# Side-chain changes in a nanobody modelled against 7,8-dihydroneopterin aldolase

An isoleucine on one helix of the target, 7,8-dihydroneopterin aldolase from the Terrabacteria group, offers a hydrophobic foothold in a site rich in alanine, threonine and acidic residues. The binder is a nanobody (VHH) directed at this surface. All structures are computed, and every binding outcome is a prediction drawn from them, not a measurement.

Target sequence: MADRIELKGLKAHGYHGCLDFERRDGQDFICDVTLWLDFSGAAASDELDDTVNYADIAATAHGILTGTPRNLIETVATEIAEAVLADDDARAERGLSPLLHAVEVTIHKPHAPIPLDFDDAAVTARRSRKKRLA

Starting binder: QVQLQESGGGLVQAGGSLRLSCAVSGSISNIIRMDWYRQAPGKQRELVASLLGGILTNYADSVKGRFTITRDNAKNTVYLQMNSLKPEDTAVYYCHAFLILADDGYKAGHYWGQGTQVTVSS

The two are predicted to dock like this:
């Protein structure tokens, strides 16, 4: 089974949602990212170029969460997952191979405007290289 | 269609300052990373400054403390403030963006400007 890298609990203020006050006032979203890869090579070389830098993942997710408002957090999760894989693909510009097998992105919306008692509302998008066609 | 338009290059004396601008236009949903690269004659293109997610900056060692990358989100424009310029800063400066297109299956891509010349005289 593949190794994994996890970024958990990334908070960002964003304006995603269908309601006027969501678009006007925003709310806090929480993002978890899980990356599946084989990092045995990185563990042997101790080289940053042989792994995926989770600081870059965090900044990418944060930029999308704080960026253009979307109606659905499903869209936000998908955008983050696709961006992470696209940046991994761009390793070829440095003569390097893609590292990621798959990425999973969860977006939490704990203050979703639902008139019921609950702790959280969340969606998870998963993208793998085997399911991506050219 | 995404286009990156650099401006602000020119001729400046050593010790002087310039501010480069790069405006990004087109159907863009999000800009993930904006970078400045440069290429001097006979040399490889090198990264000068990077702004990822609007918060994480990275600079080439040769420009640290002299150059500052910033972004105006409202205008989709990134700037490179270049202070204390030296003749070795002479190069064509290229804007690069990693961004998500609007309504294109959420595909992220990499885009380049055509470059702006910066010449620093002694």
């Amino acid at each position: 089974m593949a190794d994994r890298i996890e970024l958990k609990g990334l908070k960002a203020h964003g304006y995603h949602g269908c309601l006027d006050f969501e678009r006007r006032d925003g709310q806090d979203f929480i993002c978890d990212v899980t990356l599946w890869l084989d990092f045995s090579g990185a563990a042997a070389s101790d080289e940053l170029d042989d792994t995926v830098n989770y600081a870059d993942i965090a900044a990418t997710a944060h930029g999308i969460l704080t960026g253009t408002p979307r109606n659905l957090i499903e869209t936000v999760a998908t955008e983050i997952a696709e961006a992470v894989l696209a940046d991994d693909d761009a390793r070829a510009e440095r003569g390097l191979s893609p590292l990621l097998h798959a990425v999973e992105v969860t977006i939490h919306k704990p203050h979703a405007p639902i008139p019921l008692d609950f702790d959280d509302a969340a969606v998870t998008a998963r993208r793998s290289r085997k399911k991506r066609l050219a | 269609q995404v286009q990156l338009q650099e401006s602000g290059g020119g001729l400046v004396q050593a010790g002087g300052s310039l501010r480069l601008s790069c405006a990004v236009s087109g159907s863009i949903s999000n800009i993930i990373r904006m970078d400045w690269y440069r290429q001097a004659p006979g040399k490889q293109r090198e990264l000068v400054a990077s702004l990822l997610g609007g918060i994480l900056t990275n600079y080439a060692d040769s420009v640290k403390g002299r150059f500052t990358i910033t972004r105006d989100n409202a205008k989709n424009t990134v700037y490179l403030q270049m202070n204390s310029l030296k003749p070795e800063d002479t190069a064509v400066y290229y804007c690069h963006a990693f961004l998500i297109l609007a309504d294109d299956g959420y595909k992220a891509g990499h885009y380049w400007g055509q470059g702006t010349q910066v010449t620093v005289s002694s």

Numbering runs sequentially along each chain, without an antibody scheme. Initially, binder Ile32 (CDR1) and Ile100 (CDR3) meet that isoleucine, target Ile64. CDR1 also reaches the target loop bearing Thr68 and Arg70, CDR2 lies near target Ala59 and His62, and CDR3 follows the helical surface from target Thr75 to Ala90. Each variant is made from and compared with the reference, the best design so far.

## 1. Variant I100R

I100R is expected to weaken binding greatly. In the reference, binder Ile100 rests against target Ile64, whereas the variant cannot be placed reliably. A long, charged side chain probably suits this nonpolar contact poorly. Ile100 stays.

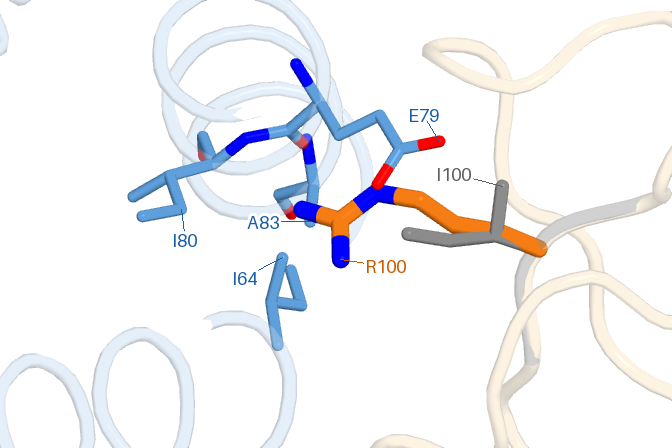
I100R is laid onto the earlier pose, with the old side chain gray, the new one orange, and target Ile64, Glu79, Ile80 and Ala83 blue. In every panel, a dashed line is a polar contact in that particular model; a bond that most other predictions lack is treated as absent in the text.

## 2. Variant I32A

With I32A on the binder, predicted affinity falls sharply relative to the reference. Binder Ile32 covers target Thr60 and Ile64, and with alanine no dependable binding mode emerges. A lone methyl group is presumably too small to fill that space, and Ile32 is kept.

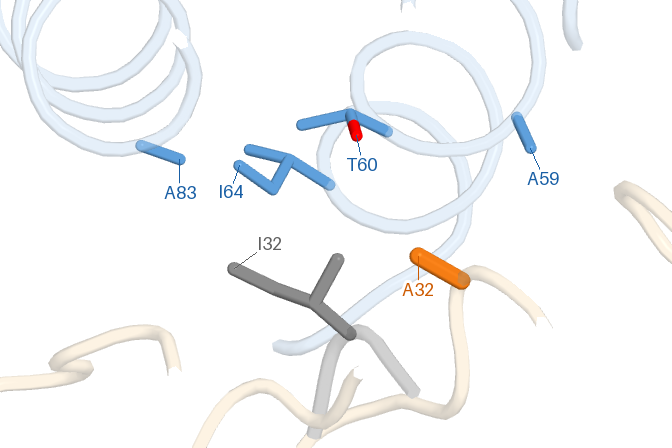
I32A is shown with target Ala59, Thr60, Ile64 and Ala83.

## 3. Variant G53V

Carrying G53V, the binder is predicted to interact far more weakly than the reference. Gly53 in CDR2 only grazes target Ala59, His62 and Gly63, yet valine leaves the complex uncertain. The loop may pass too near the helix to admit a branched side chain. Glycine remains.

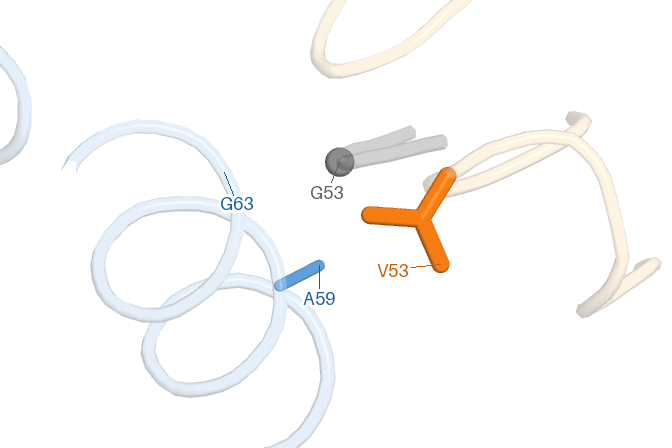
G53V is shown beside target Ala59 and Gly63.

## 4. Variant M34E

The prediction is that M34E weakens binding. Met34 in CDR1 has no persistent contact with the target, and the variant's placement is unresolved, so contacts do not explain the result. This position usually faces the nanobody core, where a charge could disturb the fold. The change is dropped.

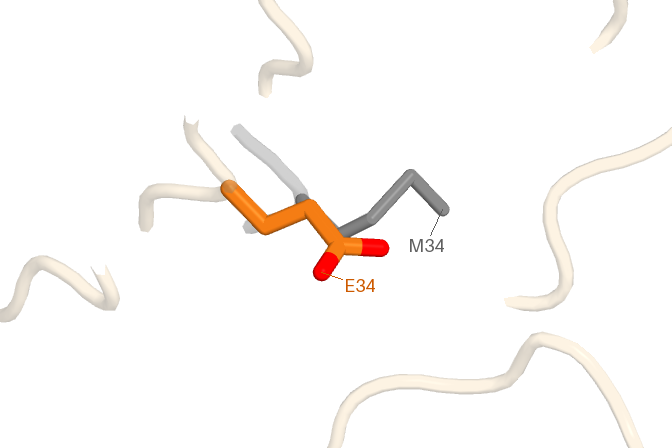
M34E is shown with no target residue near enough to draw.

## 5. Variant N30M

With N30M, computed affinity drops far below that of the reference. Asn30 in CDR1 hydrogen-bonds to the backbone of target Thr68, while the variant has no trustworthy pose. Methionine cannot donate such a bond, which may release CDR1 from the target loop. Asn30 is retained.

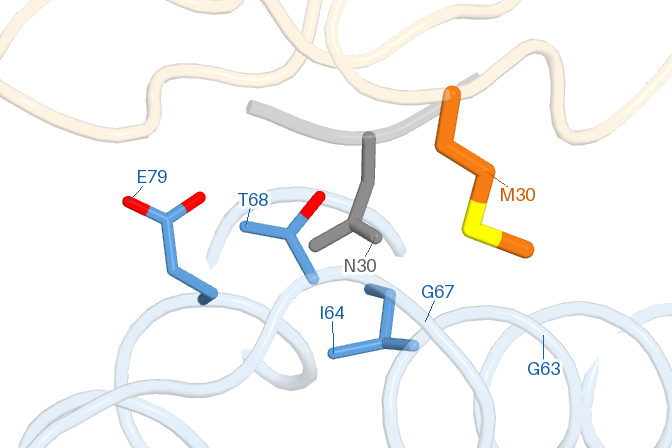
N30M appears with target Gly63, Ile64, Gly67, Thr68 and Glu79.

## 6. Variant A108F

Bearing A108F, the binder forms a weaker modelled interaction than the reference. Ala108 in CDR3 sits against target Ala83; the phenylalanine's contacts cannot be assigned with confidence. The close fit between alanines probably leaves little room for a ring. Ala108 stays.

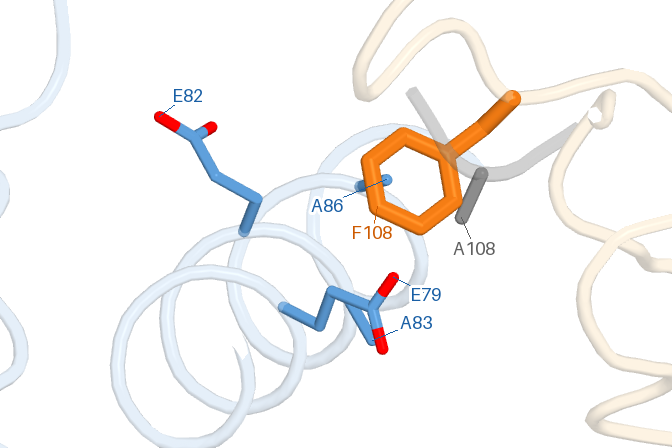
A108F is shown with target Glu79, Glu82, Ala83 and Ala86.

## 7. Variant Y106D

Y106D is expected to weaken binding severely. Tyr106 in CDR3 lies across target Thr75, Thr78 and Glu79, and the variant finds no well-defined position. Aspartate would remove the broad ring surface and might also repel target Glu79. Tyrosine is kept.

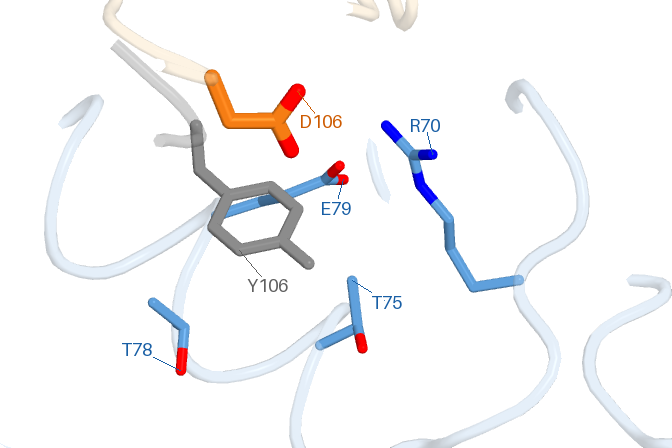
Y106D is laid onto the earlier pose beside target Arg70, Thr75, Thr78 and Glu79.

## 8. Variant F98Y

With F98Y on the binder, predicted affinity decreases relative to the reference. Phe98 in CDR3 contacts target Ala83, Ala86 and Asp87, but the tyrosine variant is not placed convincingly. The added hydroxyl may be crowded or costly to bury. Phe98 remains.

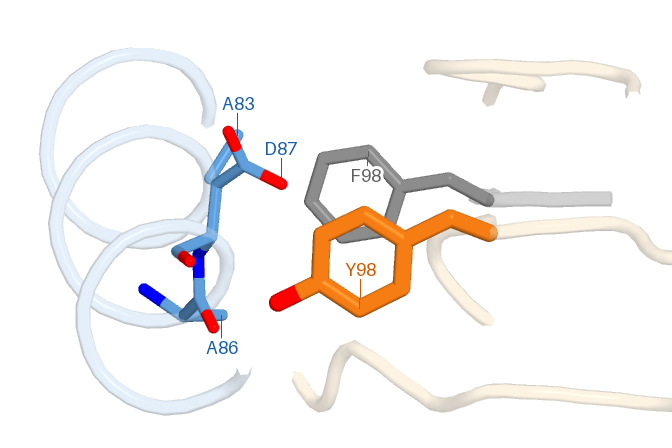
F98Y appears beside target Ala83, Ala86 and Asp87.

## 9. Variant I55N

Carrying I55N, the binder is predicted to interact far more strongly than the reference. Ile55 in CDR2 leans on target His62, whereas Asn55 only brushes His62 and Thr66. Elsewhere, the backbone of binder Ser29 gains a hydrogen bond to target Arg70, binder Leu52 reaches target Gly63, and binder Arg33 loses its salt bridge to target Asp87.

A polar side chain may suit this polar edge better and let the neighbouring loops settle. The I55N design becomes the reference.

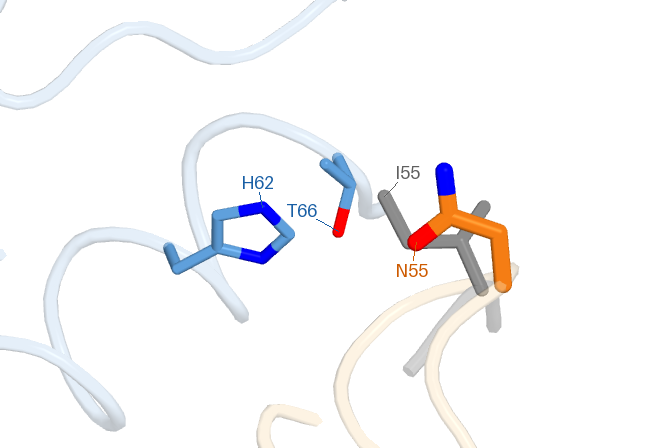
I55N is shown with the old binder laid onto the new pose, near target His62 and Thr66.

## 10. Variant F98L

The prediction is that F98L weakens binding. Binder Phe98 now contacts target Ala83 and Asp87, and leucine keeps only Ala83. Binder Asn30 loses its bond to the target Thr68 backbone, while binder Ile32 and Ile100 leave target Thr60 and Ile64, respectively.

The Arg33 salt bridge returns, and binder Asn30 and Ala108 pick up target Glu79 and Glu82, apparently without compensating. The ring may help seat the whole interface, and it is retained.

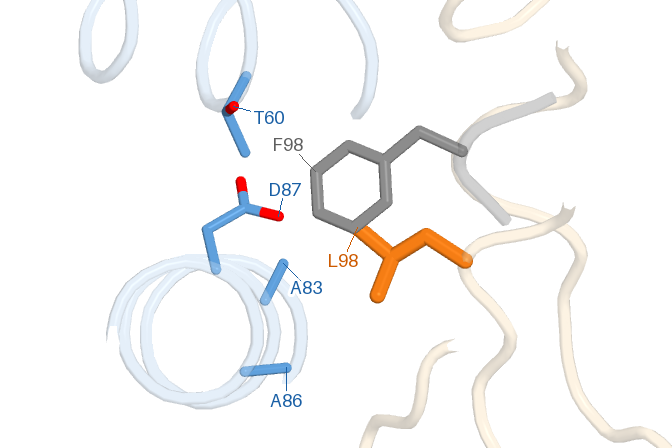
F98L is shown with target Thr60, Ala83, Ala86 and Asp87.

## 11. Variant L52I

With L52I, computed affinity rises relative to the reference. Leu52 in CDR2 touches target Ala59, His62 and Gly63, while Ile52 keeps only Ala59, so the contacts do not account for the gain. Branching nearer the backbone might steady the loop. The design with I55N and L52I becomes the reference.

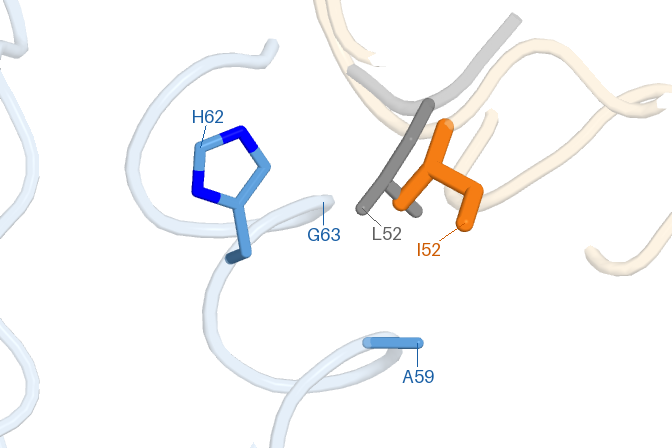
L52I appears with target Ala59, His62 and Gly63.

## 12. Variant G53S

Bearing G53S, the binder forms a much weaker modelled interaction than the reference. Binder Gly53 skims target Gly63 and Thr66, and serine makes similarly faint contact with His62 and Thr66. Hydrogen bonds disappear between the binder Gly54 backbone and target Thr66, and between binder Asn30 and target Glu79. Even a small side chain seems to disturb this turn, so glycine stays.

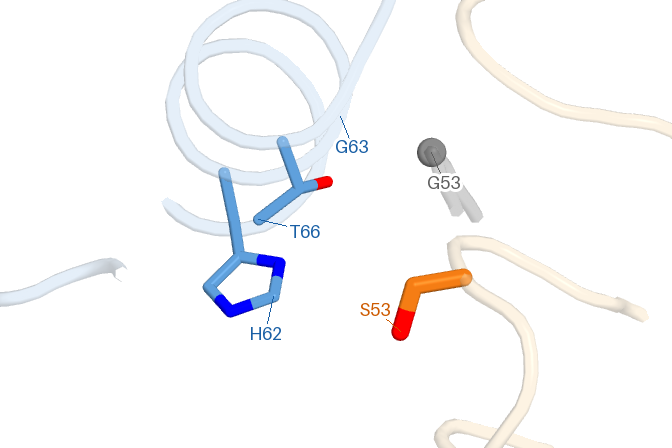
G53S is shown beside target His62, Gly63 and Thr66.

## 13. Variant F98V

F98V is expected to weaken binding greatly. Where binder Phe98 meets target Ala83 and Asp87, valine scarcely reaches Asp87, and the binder moves on the target. Binder Ser29 and Asn30 lose hydrogen bonds to target Thr68, and Asn30 also loses its packing there.

The Arg33 salt bridge re-forms, and binder Leu56 and Ala108 gain target Ala59 and Glu82, respectively. The penalty exceeds that of leucine, consistent with a larger unfilled space. Phe98 is kept.

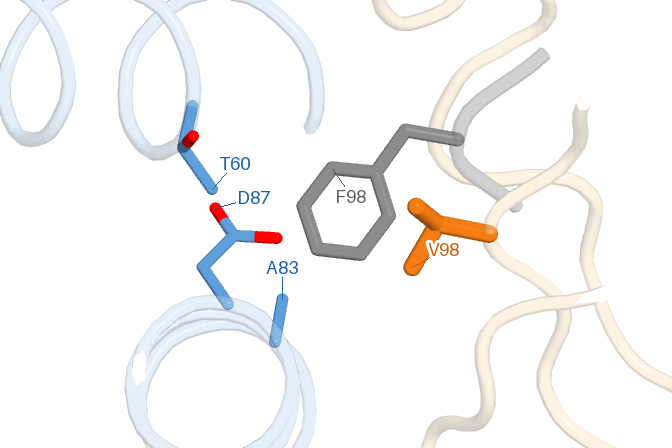
F98V appears with target Thr60, Ala83 and Asp87.

## 14. Variant I52R

With I52R on the binder, predicted affinity falls steeply relative to the reference. Arginine preserves the isoleucine's contact with target Ala59 and adds a salt bridge to target Asp56. However, the binder Ser29 backbone loses its bond to target Arg70, and binder Asn30 its bonds to target Thr68. Accommodating arginine may pull CDR1 off the target loop. Ile52 remains.

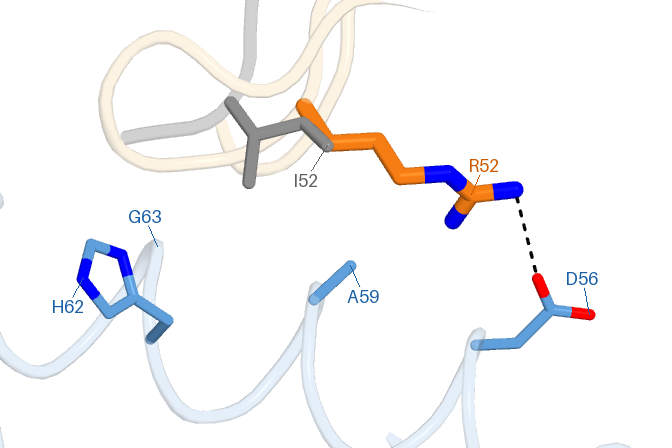
I52R is shown with target Asp56, Ala59, His62 and Gly63.

## 15. Variant G53R

Carrying G53R, the binder is predicted to interact far more weakly than the reference. The light contact of binder Gly53 with target Gly63 and Thr66 gives way to an uncertain complex. Valine, serine and arginine all fare badly, suggesting a need for glycine's small size or backbone freedom. The change is discarded.

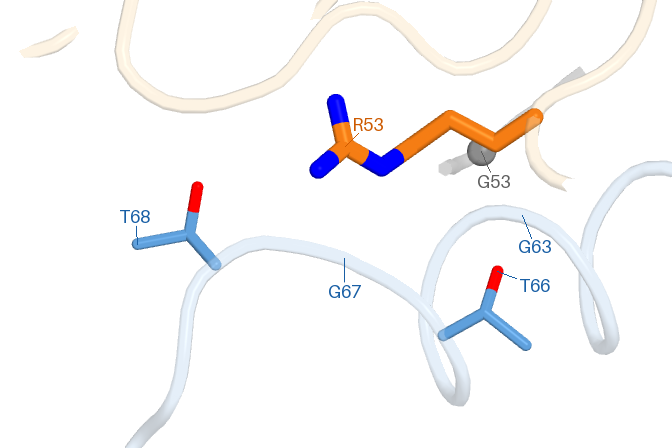
G53R appears beside target Gly63, Thr66, Gly67 and Thr68.

## Final design

The best design carries I55N and L52I. Its interface is modelled with confidence, and its predicted binding is far stronger than that of the starting binder.

Final binder: QVQLQESGGGLVQAGGSLRLSCAVSGSISNIIRMDWYRQAPGKQRELVASLIGGNLTNYADSVKGRFTITRDNAKNTVYLQMNSLKPEDTAVYYCHAFLILADDGYKAGHYWGQGTQVTVSS

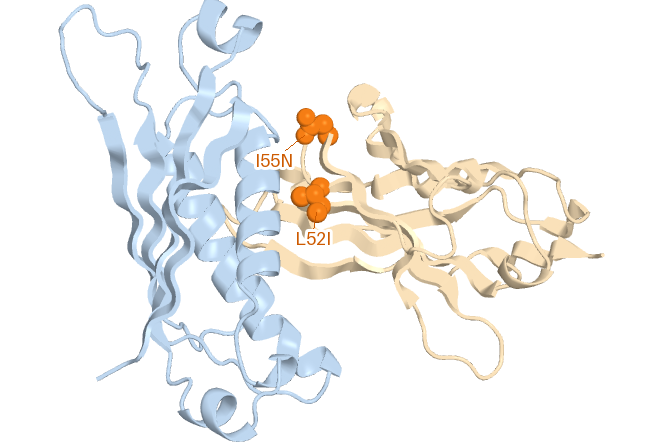
The whole final complex shows the target in pale blue, the binder in pale orange, and the L52I and I55N side chains as orange spheres.

## What the target wants from a binder

The predictions favor a closely fitted hydrophobic centre, with binder Ile32 and Ile100 around target Ile64, and Phe98 and a small Ala108 against target Ala83. Phenylalanine is preferred to tyrosine, leucine and valine at position 98. Alongside, binder Tyr106 supplies a broad ring over target Thr78, Glu79 and Glu82.

They also favor hydrogen bonds from binder Ser29 and Asn30 to the target loop at Thr68 and Arg70. In CDR2, the preferred residues are isoleucine at 52, glycine at 53 and polar asparagine at 55, with the Gly54 backbone bonded to target Thr66.

The models argue against any of the tested side chains at binder position 53, added bulk at 108, smaller residues at 32 or 98, loss of the amide at 30, and the charges tried at 34, 52, 100 and 106. A salt bridge to target Asp56 or Asp87 is not predicted to repay the loss of central packing or CDR1 hydrogen bonds.